Client: What is the starting design, and how does it sit on its target?

Consultant: It is an antibody Fv against a DUF5655 domain-containing protein from Youngiibacter. Every structure and outcome here comes from computation, not experiment.

Client: The target sequence is: MDMLSADSLHRFFRADEGRVSLFCCIREAIGAFGDSNEQMGKSQISFGTRRKFAWVWMPVHTGKGRPEGCLVLTLSLRRKADSLRIAEAVEPYPGRWTTHIIISDARDIDDEVRGLIEEAYLLSK

The starting heavy chain (HC) and light chain (LC), each numbered sequentially, are: VH: EVKLLESGGGLVQPGGSQKLSCAASGFTFSSFIMSWVRQAPGKGLEWIGEIIPLTGFKNYTPSLKDKFIISRDNAKNTLYLQMSKVRSEDTALYYCARYESPYTYYWGQGTTLTVSS VL: DIVMTQAAFSNPVTLGTSASISCRSSKSLVEKYGPMRLYWYLQKPGQSPQLLIYQVSKRASGVPDRFSSSGSGTDFTLRISRVEAEDVGVYYCAQTLEKHITFGGGTKLEIK

Predicted complex (target, then binder):
């Protein structure tokens, strides 16, 4: 599986080494469930199998629950997940839930978040 | 079997430098957040810092960041703690620890650093 | 830095009765998106610390149900029902809100 290069990650995250490190931790957590393809867009990095299931991006505004250096992990789910970890969940199409989770520390990727990643991954196949 | 073995402690002079080591075995060392924690005689636990896998990015307790440098050598499965300008307050048992979610750690036995007067 | 404050000694308790250990943080641990990052560790004599409670109230794997914890904001309490001799040790609260761990000073459980 093709992973994005260290140089491209540094450019995407504007040389924020903490965010590059945090992204690598998210990538590792996603990779634990199986192979996926990374794709860099203008404002987000996506992960997909048959379908895209996860996106990592930088919020435009920080503060109020989005501290400096945080990332947003977005997951495609078939249900509205009920968790304190979810910053926002929207249903753009019936039965499709776009679920946003704030990751500001490598240890924010806990069993609850990993469970949501696995659910999104399995749904994408 | 997971093993963490700290070394490099002992008696040191004030103002000196010291480098502690932690030899790891029984797991994929390069994949884990590794931490240093110290405990002065008769005192509580003090987290020093951590080093993130893959990138080697480091986080420190802010008041300690100018005193300590954490590093890792994945080829040697070894975690390091470099300290400078040691003082009597640095006398402590120094633990190497492997992070496991959720904030569970596998701890070594520790190595004792004693700063003479 | 967030400061975590504990009394150095618990009120002495008789084996089989209940004990309570308090912890206060200098800053609210309430987060906008996620559970509070408040943890309890036990360091038994001659041993390294072990996790008892995570995220205020969740017991770590293998921890008996006689251990419980509650609190909100800045004030937290660990409760031990039916204290046993093996519960002797130093109890630390800790917070991880700011990308580093801050331990309280520890509270030694005293048995009458």
């Amino acid at each position: 599986m093709d992973m994005l290069s260290a140089d491209s990650l540094h450019r995407f995250f504007r040389a924020d080494e903490g965010r590059v490190s945090l992204f690598c931790c998210i990538r590792e957590a996603i990779g634990a469930f199986g192979d996926s393809n990374e794709q860099m867009g203008k404002s987000q990095i996506s992960f997909g199998t048959r379908r895209k299931f996860a996106w990592v991006w930088m919020p435009v505004h920080t503060g109020k629950g989005r501290p400096e250096g945080c990332l947003v992990l977005t997951l495609s789910l078939r249900r509205k997940a009920d968790s304190l970890r979810i910053a926002e969940a929207v249903e753009p199409y019936p039965g499709r839930w776009t679920t946003h989770i704030i990751i500001s520390d490598a240890r924010d990727i806990d069993d609850e978040v990993r469970g949501l990643i696995e659910e999104a991954y399995l749904l994408s196949k | 079997e997971v093993k963490l073995l700290e070394s490099g402690g002992g008696l040191v002079q004030p103002g000196g430098s010291q480098k502690l080591s932690c030899a790891a075995s029984g797991f994929t060392f390069s994949s884990f957040i590794m931490s240093w924690v110290r405990q002065a005689p008769g005192k509580g636990l003090e987290w020093i810092g951590e080093i993130i896998p893959l990138t080697g990015f480091k986080n420190y307790t802010p008041s300690l960041k100018d005193k300590f440098i954490i590093s890792r050598d994945n080829a040697k499965n070894t975690l390091y703690l470099q300290m400078s300008k040691v003082r009597s307050e640095d006398t402590a048992l120094y633990y190497c620890a492997r992070y496991e979610s959720p904030y569970t750690y596998y701890w070594g036995q520790g190595t004792t650093l004693t700063v003479s007067s | 830095d967030i400061v975590m404050t504990q009394a150095a000694f618990s009120n002495p308790v008789t084996l089989g009765t209940s004990a309570s250990i308090s912890c206060r943080s200098s800053k609210s641990l309430v987060e906008k998106y996620g559970p509070m990052r408040l943890y309890w560790y036990l360091q038994k004599p001659g041993q390294s610390p072990q996790l008892l409670i995570y995220q205020v109230s969740k017991r770590a794997s293998g921890v008996p149900d006689r251990f419980s914890s509650s609190g909100s904001g800045t004030d937290f309490t660990l409760r031990i029902s039916r204290v046993e001799a093996e519960d002797v040790g130093v109890y630390y609260c800790a917070q991880t809100l700011e990308k580093h761990i801050t331990f309280g000073g520890g509270t030694k459980l005293e048995i009458k």

Consultant: HC CDR-H2 lies along the target helix spanning Glu17 to Glu28. Target Arg107 forms a salt bridge with HC Glu50 and meets HC Tyr99 and Tyr103. LC CDR-L1 reaches target loops and strands, with LC Arg37 pairing with target Asp108.

Client: Does HC F57M, in CDR-H2, make this a weaker binder?

Consultant: Yes, it is predicted to be weaker. HC Phe57 rests against target Glu17, Gly18 and Ser21, while methionine misses Glu17. A flexible chain probably covers this helix less well than a ring.

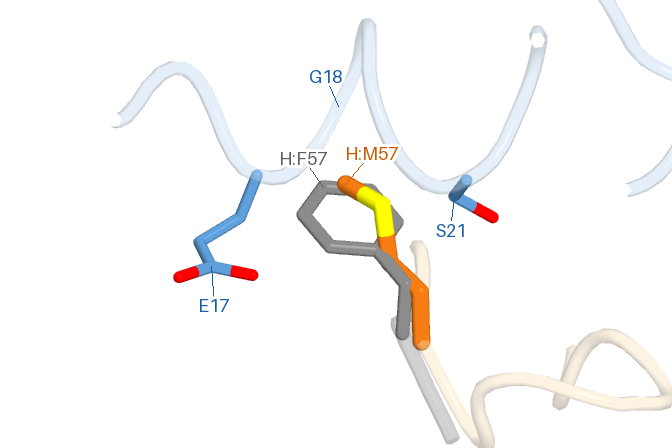
HC F57M beside target Glu17, Gly18 and Ser21, with the old side chain gray, the new one orange and target residues blue. In every panel, a dashed line is a polar contact in that particular model; only those that persist from model to model count as bonds in the text.

Client: Verdict on HC F57I?

Consultant: Strongly detrimental, by prediction. The contacts of HC Phe57 give way to an uncertain binding position. Isoleucine is hydrophobic too, so its short, branched shape may be the problem.

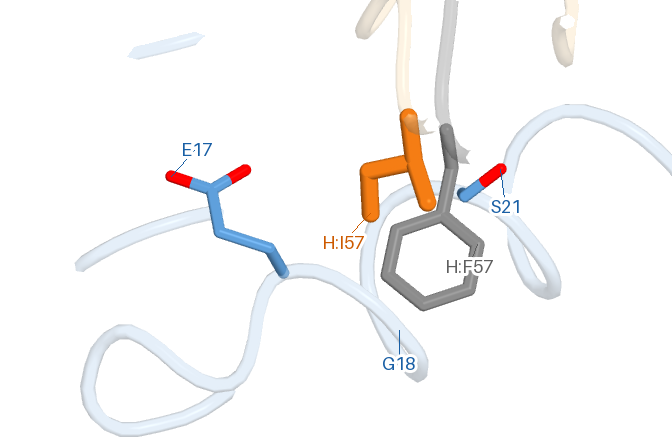
HC F57I with target Glu17, Gly18 and Ser21.

Client: Summarise the binding consequence of HC E50Q, also in CDR-H2.

Consultant: Greatly reduced predicted binding, with no reliable placement on the target. Glutamine keeps the size of HC Glu50 but drops its charge. The salt bridge to target Arg107 apparently outweighs any repulsion from nearby target Asp105.

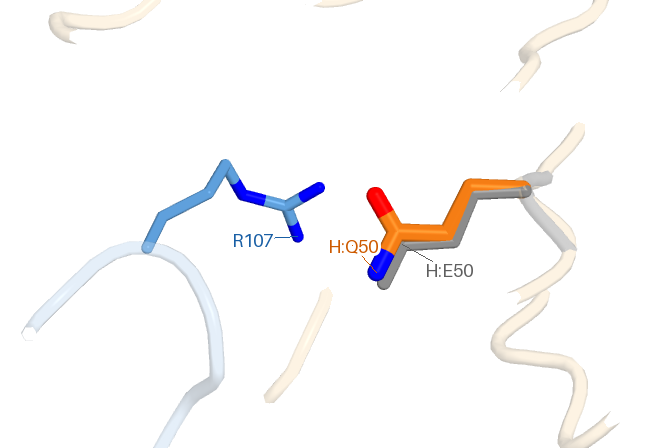
HC E50Q laid onto the earlier design's pose, with target Arg107.

Client: Would you expect HC F57Y to loosen the hold?

Consultant: No, I expect it to tighten, and this becomes the best design so far. Tyrosine keeps the ring and the packing on target Glu17, Gly18 and Ser21. Its hydroxyl may suit that polar surface, though no new contact explains the gain.

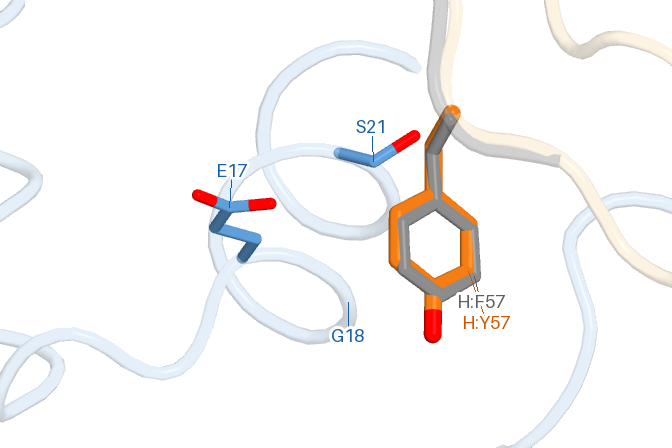
HC F57Y with target Glu17, Gly18 and Ser21.

Client: With HC Tyr57 carried forward, does HC Y99A in CDR-H3 weaken binding?

Consultant: Yes, the prediction is far weaker. HC Tyr99 lies against target Arg107, whereas alanine makes no lasting contact. LC Pro35 also loses target Leu84. Aromatic rings pair well with arginine's flat, charged end, which may be what is missed.

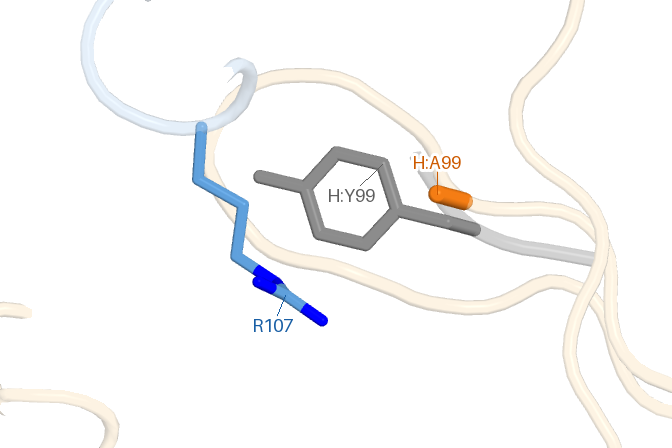
HC Y99A with target Arg107.

Client: Verdict on HC T55H, in CDR-H2?

Consultant: Roughly neutral in the prediction, so threonine stays. HC Thr55 hydrogen-bonds to target Ser21 and touches Ser21 and Cys24. Histidine bonds to Glu17 instead and touches Glu17, Val20 and Ser21, while HC Ile52 gains target Ala106. It looks like an even trade.

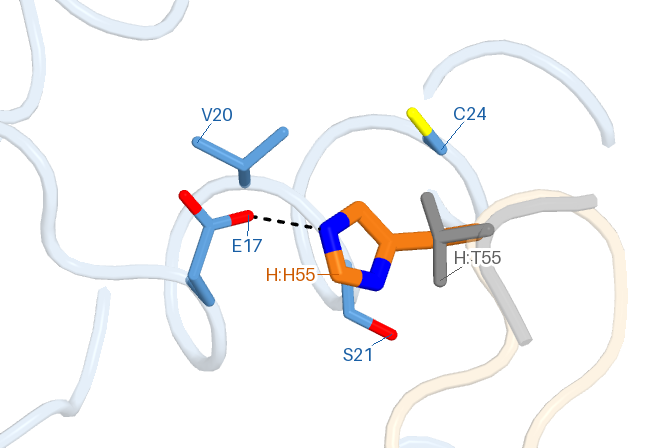
HC T55H with target Glu17, Val20, Ser21 and Cys24.

Client: What is the binding consequence of LC K99G, in CDR-L3?

Consultant: Reduced predicted binding. LC Lys99 hydrogen-bonds to the backbone of target Ser104. Glycine bonds to target Arg107 through its own backbone instead, and LC Lys32 loses target Lys64. That seems poor compensation for lysine's reach.

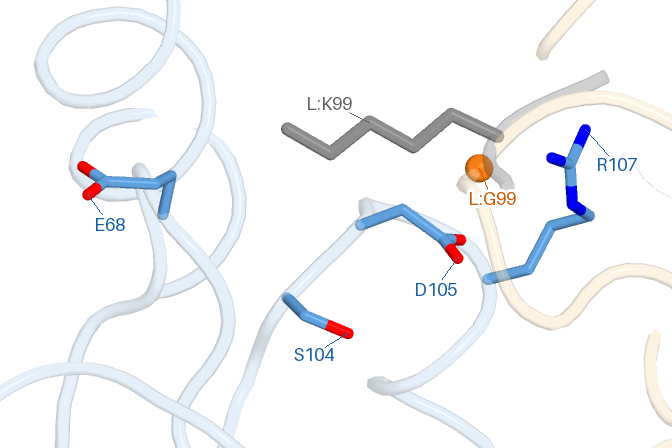
LC K99G with target Glu68, Ser104, Asp105 and Arg107.

Client: Would you expect HC I52M, Y57K and S101D together to loosen the hold?

Consultant: Yes, I expect it to loosen greatly, and no dependable pose emerges. Beforehand, HC Ile52 in CDR-H2 grazes target Ser21, Cys25 and Ala106, and HC Ser101 in CDR-H3 grazes target Asp110 and Asp111. Adding an aspartate near those acids could hurt, as could losing the ring of HC Tyr57, but this step cannot separate the causes.

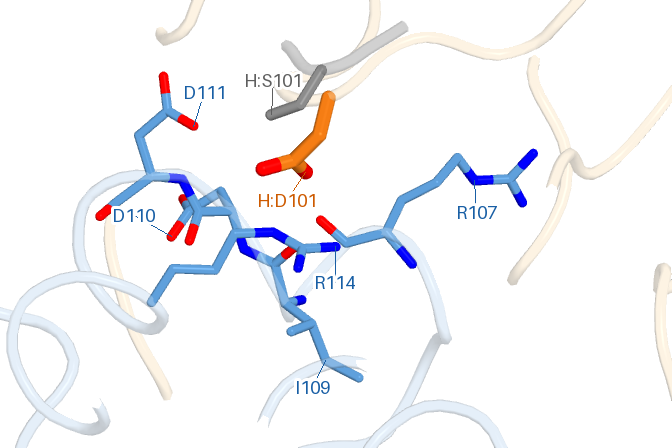
HC S101D laid onto the earlier design's pose, with target Arg107, Ile109, Asp110, Asp111 and Arg114.

Client: Do HC E50Y, HC Y105S and LC R37I together make a weaker binder?

Consultant: Yes, much weaker by prediction, and its placement is uncertain. The mutations remove the salt bridges from HC Glu50 to target Arg107 and from LC Arg37 to target Asp108, plus a CDR-H3 ring that brushes Arg107. Lost charge pairing is plausible, though no mutation can be singled out.

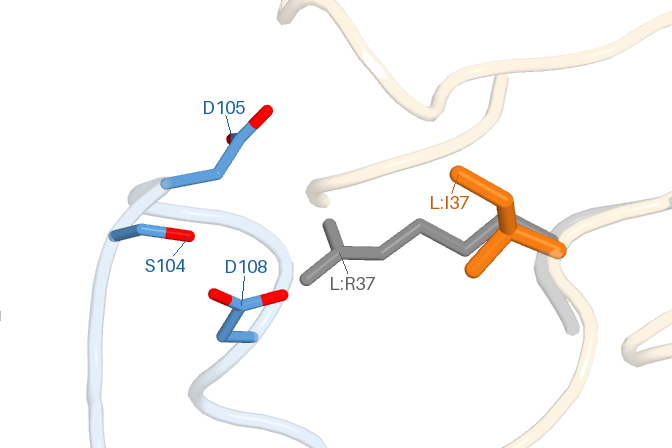
LC R37I laid onto the earlier design's pose, with target Ser104, Asp105 and Asp108.

Client: Verdict on LC Y33Q, in CDR-L1?

Consultant: Predicted to be detrimental. LC Tyr33 covers target Gly65, Ala87 and Ile102, but glutamine keeps only Gly65, probably suiting the nonpolar strand residues less well. LC Lys32 loses target Lys64 and Gly65, and HC Leu54 loses target Cys24, although LC Lys99 gains a backbone hydrogen bond to target Arg107.

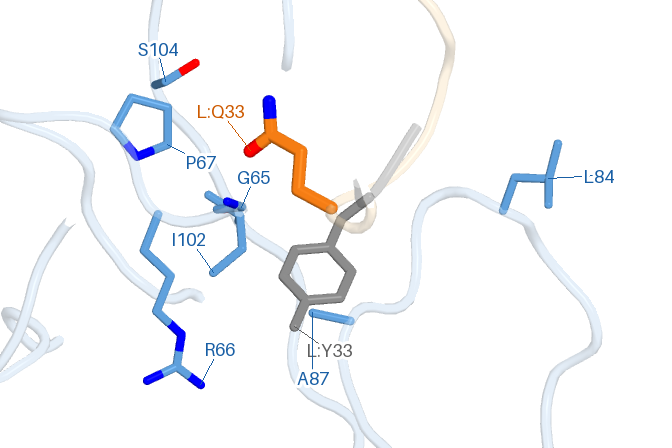
LC Y33Q with target residues including Gly65, Ala87 and Ile102.

Client: Summarise the effect of HC M34E, in CDR-H1.

Consultant: Enhanced predicted binding, making this the best design so far. Neither side chain steadily touches the target, so the effect is presumably indirect. HC Ser31 gains a hydrogen bond to target Glu28, HC Ser101 gains one to the backbone of target Ile109, and HC Ile33 meets target Arg107. Meanwhile, HC Tyr103 loses its packing on Arg107 and LC Pro35 leaves target Leu84.

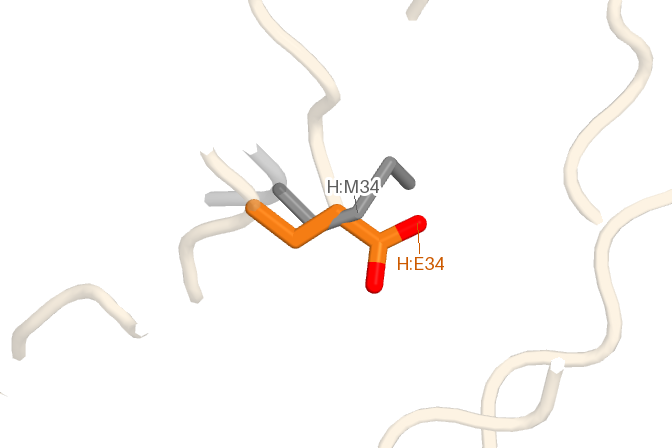
HC M34E, with no target residue close enough to draw.

Client: Keeping HC Glu34, would you expect HC S30F, S101G and P102D to loosen the hold?

Consultant: Yes, I expect a much looser hold. In CDR-H1, HC Phe30 loses serine's faint contact with target Glu28. In CDR-H3, HC Gly101 gives up hydrogen bonds to target Arg114 and the Ile109 backbone, merely brushing Arg107, and HC Asp102 lies against Arg107 where proline met target Asp111.

LC Arg37 gains a bond to the target Arg107 backbone, and HC Glu50 escapes target Asp105. However, like charges now meet: LC Glu31 with target Asp108, and LC Arg37 with target Arg85. These repulsions and the lost bonds may share responsibility.

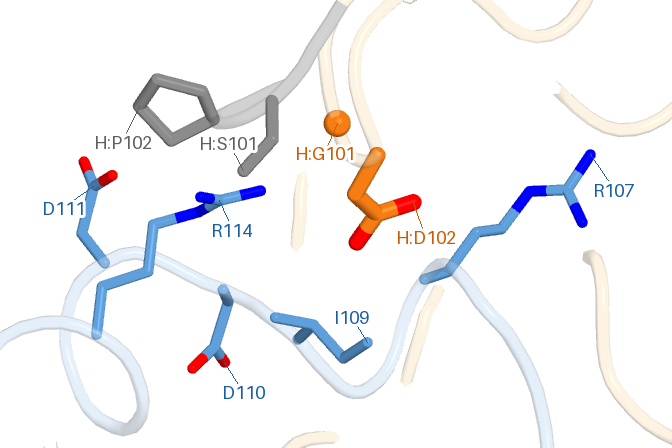
HC S101G and P102D with target Arg107, Ile109, Asp110, Asp111 and Arg114.

Client: Do HC F29S, LC V56A and LC I101F together make a weaker binder?

Consultant: No, it is predicted to be stronger, and becomes the best design so far. HC position 29 in CDR-H1 and LC position 56 in CDR-L2 have no stable target contact before or after. In CDR-L3, LC Phe101 rests on target Arg107, which isoleucine only skims, and HC Ile52 now packs against target Cys25. Another ring beside the arginine could help, but the credit belongs to the combination.

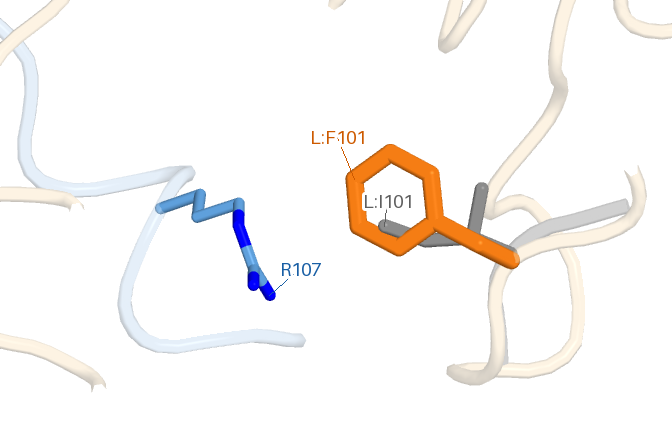
LC I101F with target Arg107.

Client: On that background, what is the verdict on LC Y39T, in CDR-L1?

Consultant: About neutral by prediction, so tyrosine stays. LC Tyr39 hardly reaches target Arg107, and threonine makes no steady contact, so there is probably little to lose.

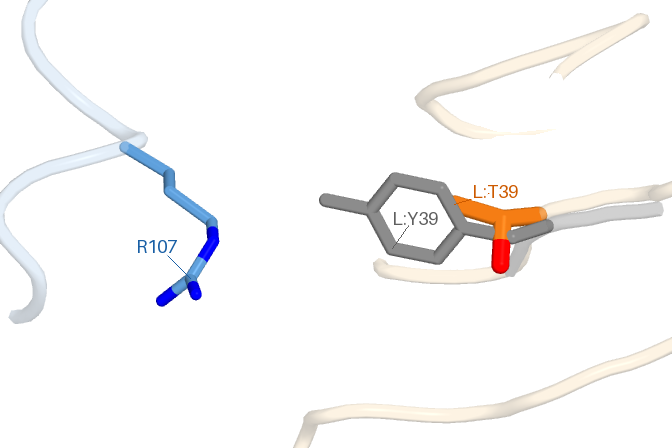
LC Y39T with target Arg107.

Client: Which design is best overall?

Consultant: The one carrying HC F29S, M34E and F57Y with LC V56A and I101F. It is predicted to bind far better than the start, with a confidently modelled interface.

Its sequence is: VH: EVKLLESGGGLVQPGGSQKLSCAASGFTSSSFIESWVRQAPGKGLEWIGEIIPLTGYKNYTPSLKDKFIISRDNAKNTLYLQMSKVRSEDTALYYCARYESPYTYYWGQGTTLTVSS VL: DIVMTQAAFSNPVTLGTSASISCRSSKSLVEKYGPMRLYWYLQKPGQSPQLLIYQASKRASGVPDRFSSSGSGTDFTLRISRVEAEDVGVYYCAQTLEKHFTFGGGTKLEIK

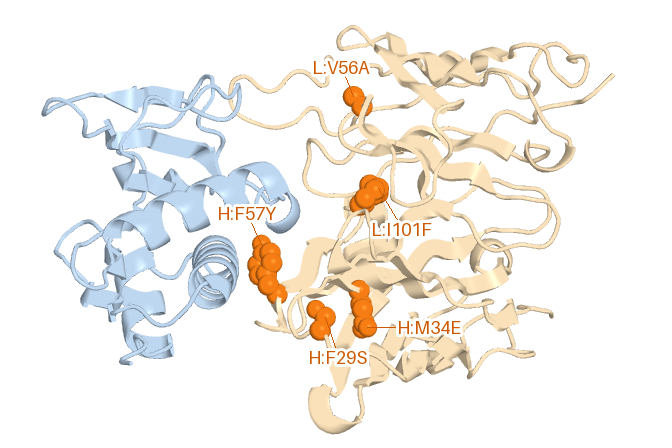
The final complex, with the target pale blue, the binder pale orange and side chains that differ from the start as orange spheres.

Client: So what does this target want from a binder?

Consultant: The predictions favor surrounding target Arg107 with an acid at HC 50 and a ring at HC 99, joined in the best design by HC Ile33 and LC Phe101. Along the target's Glu17 to Glu28 helix, they favor an aromatic at HC 57, preferably tyrosine, and accept threonine or histidine at HC 55. They also favor LC Tyr33 over target Ala87 and Ile102, and LC Lys99 reaching target Ser104. The best design keeps LC Arg37 paired with target Asp108, though that pairing is never tested alone.

Avoid neutralising HC Glu50 or replacing the rings at HC 57, HC 99 and LC 33. More tentatively, avoid adding acids near target Asp110 and Asp111. Positions without direct contact deserve attention too, as the predicted gain from HC Glu34 shows.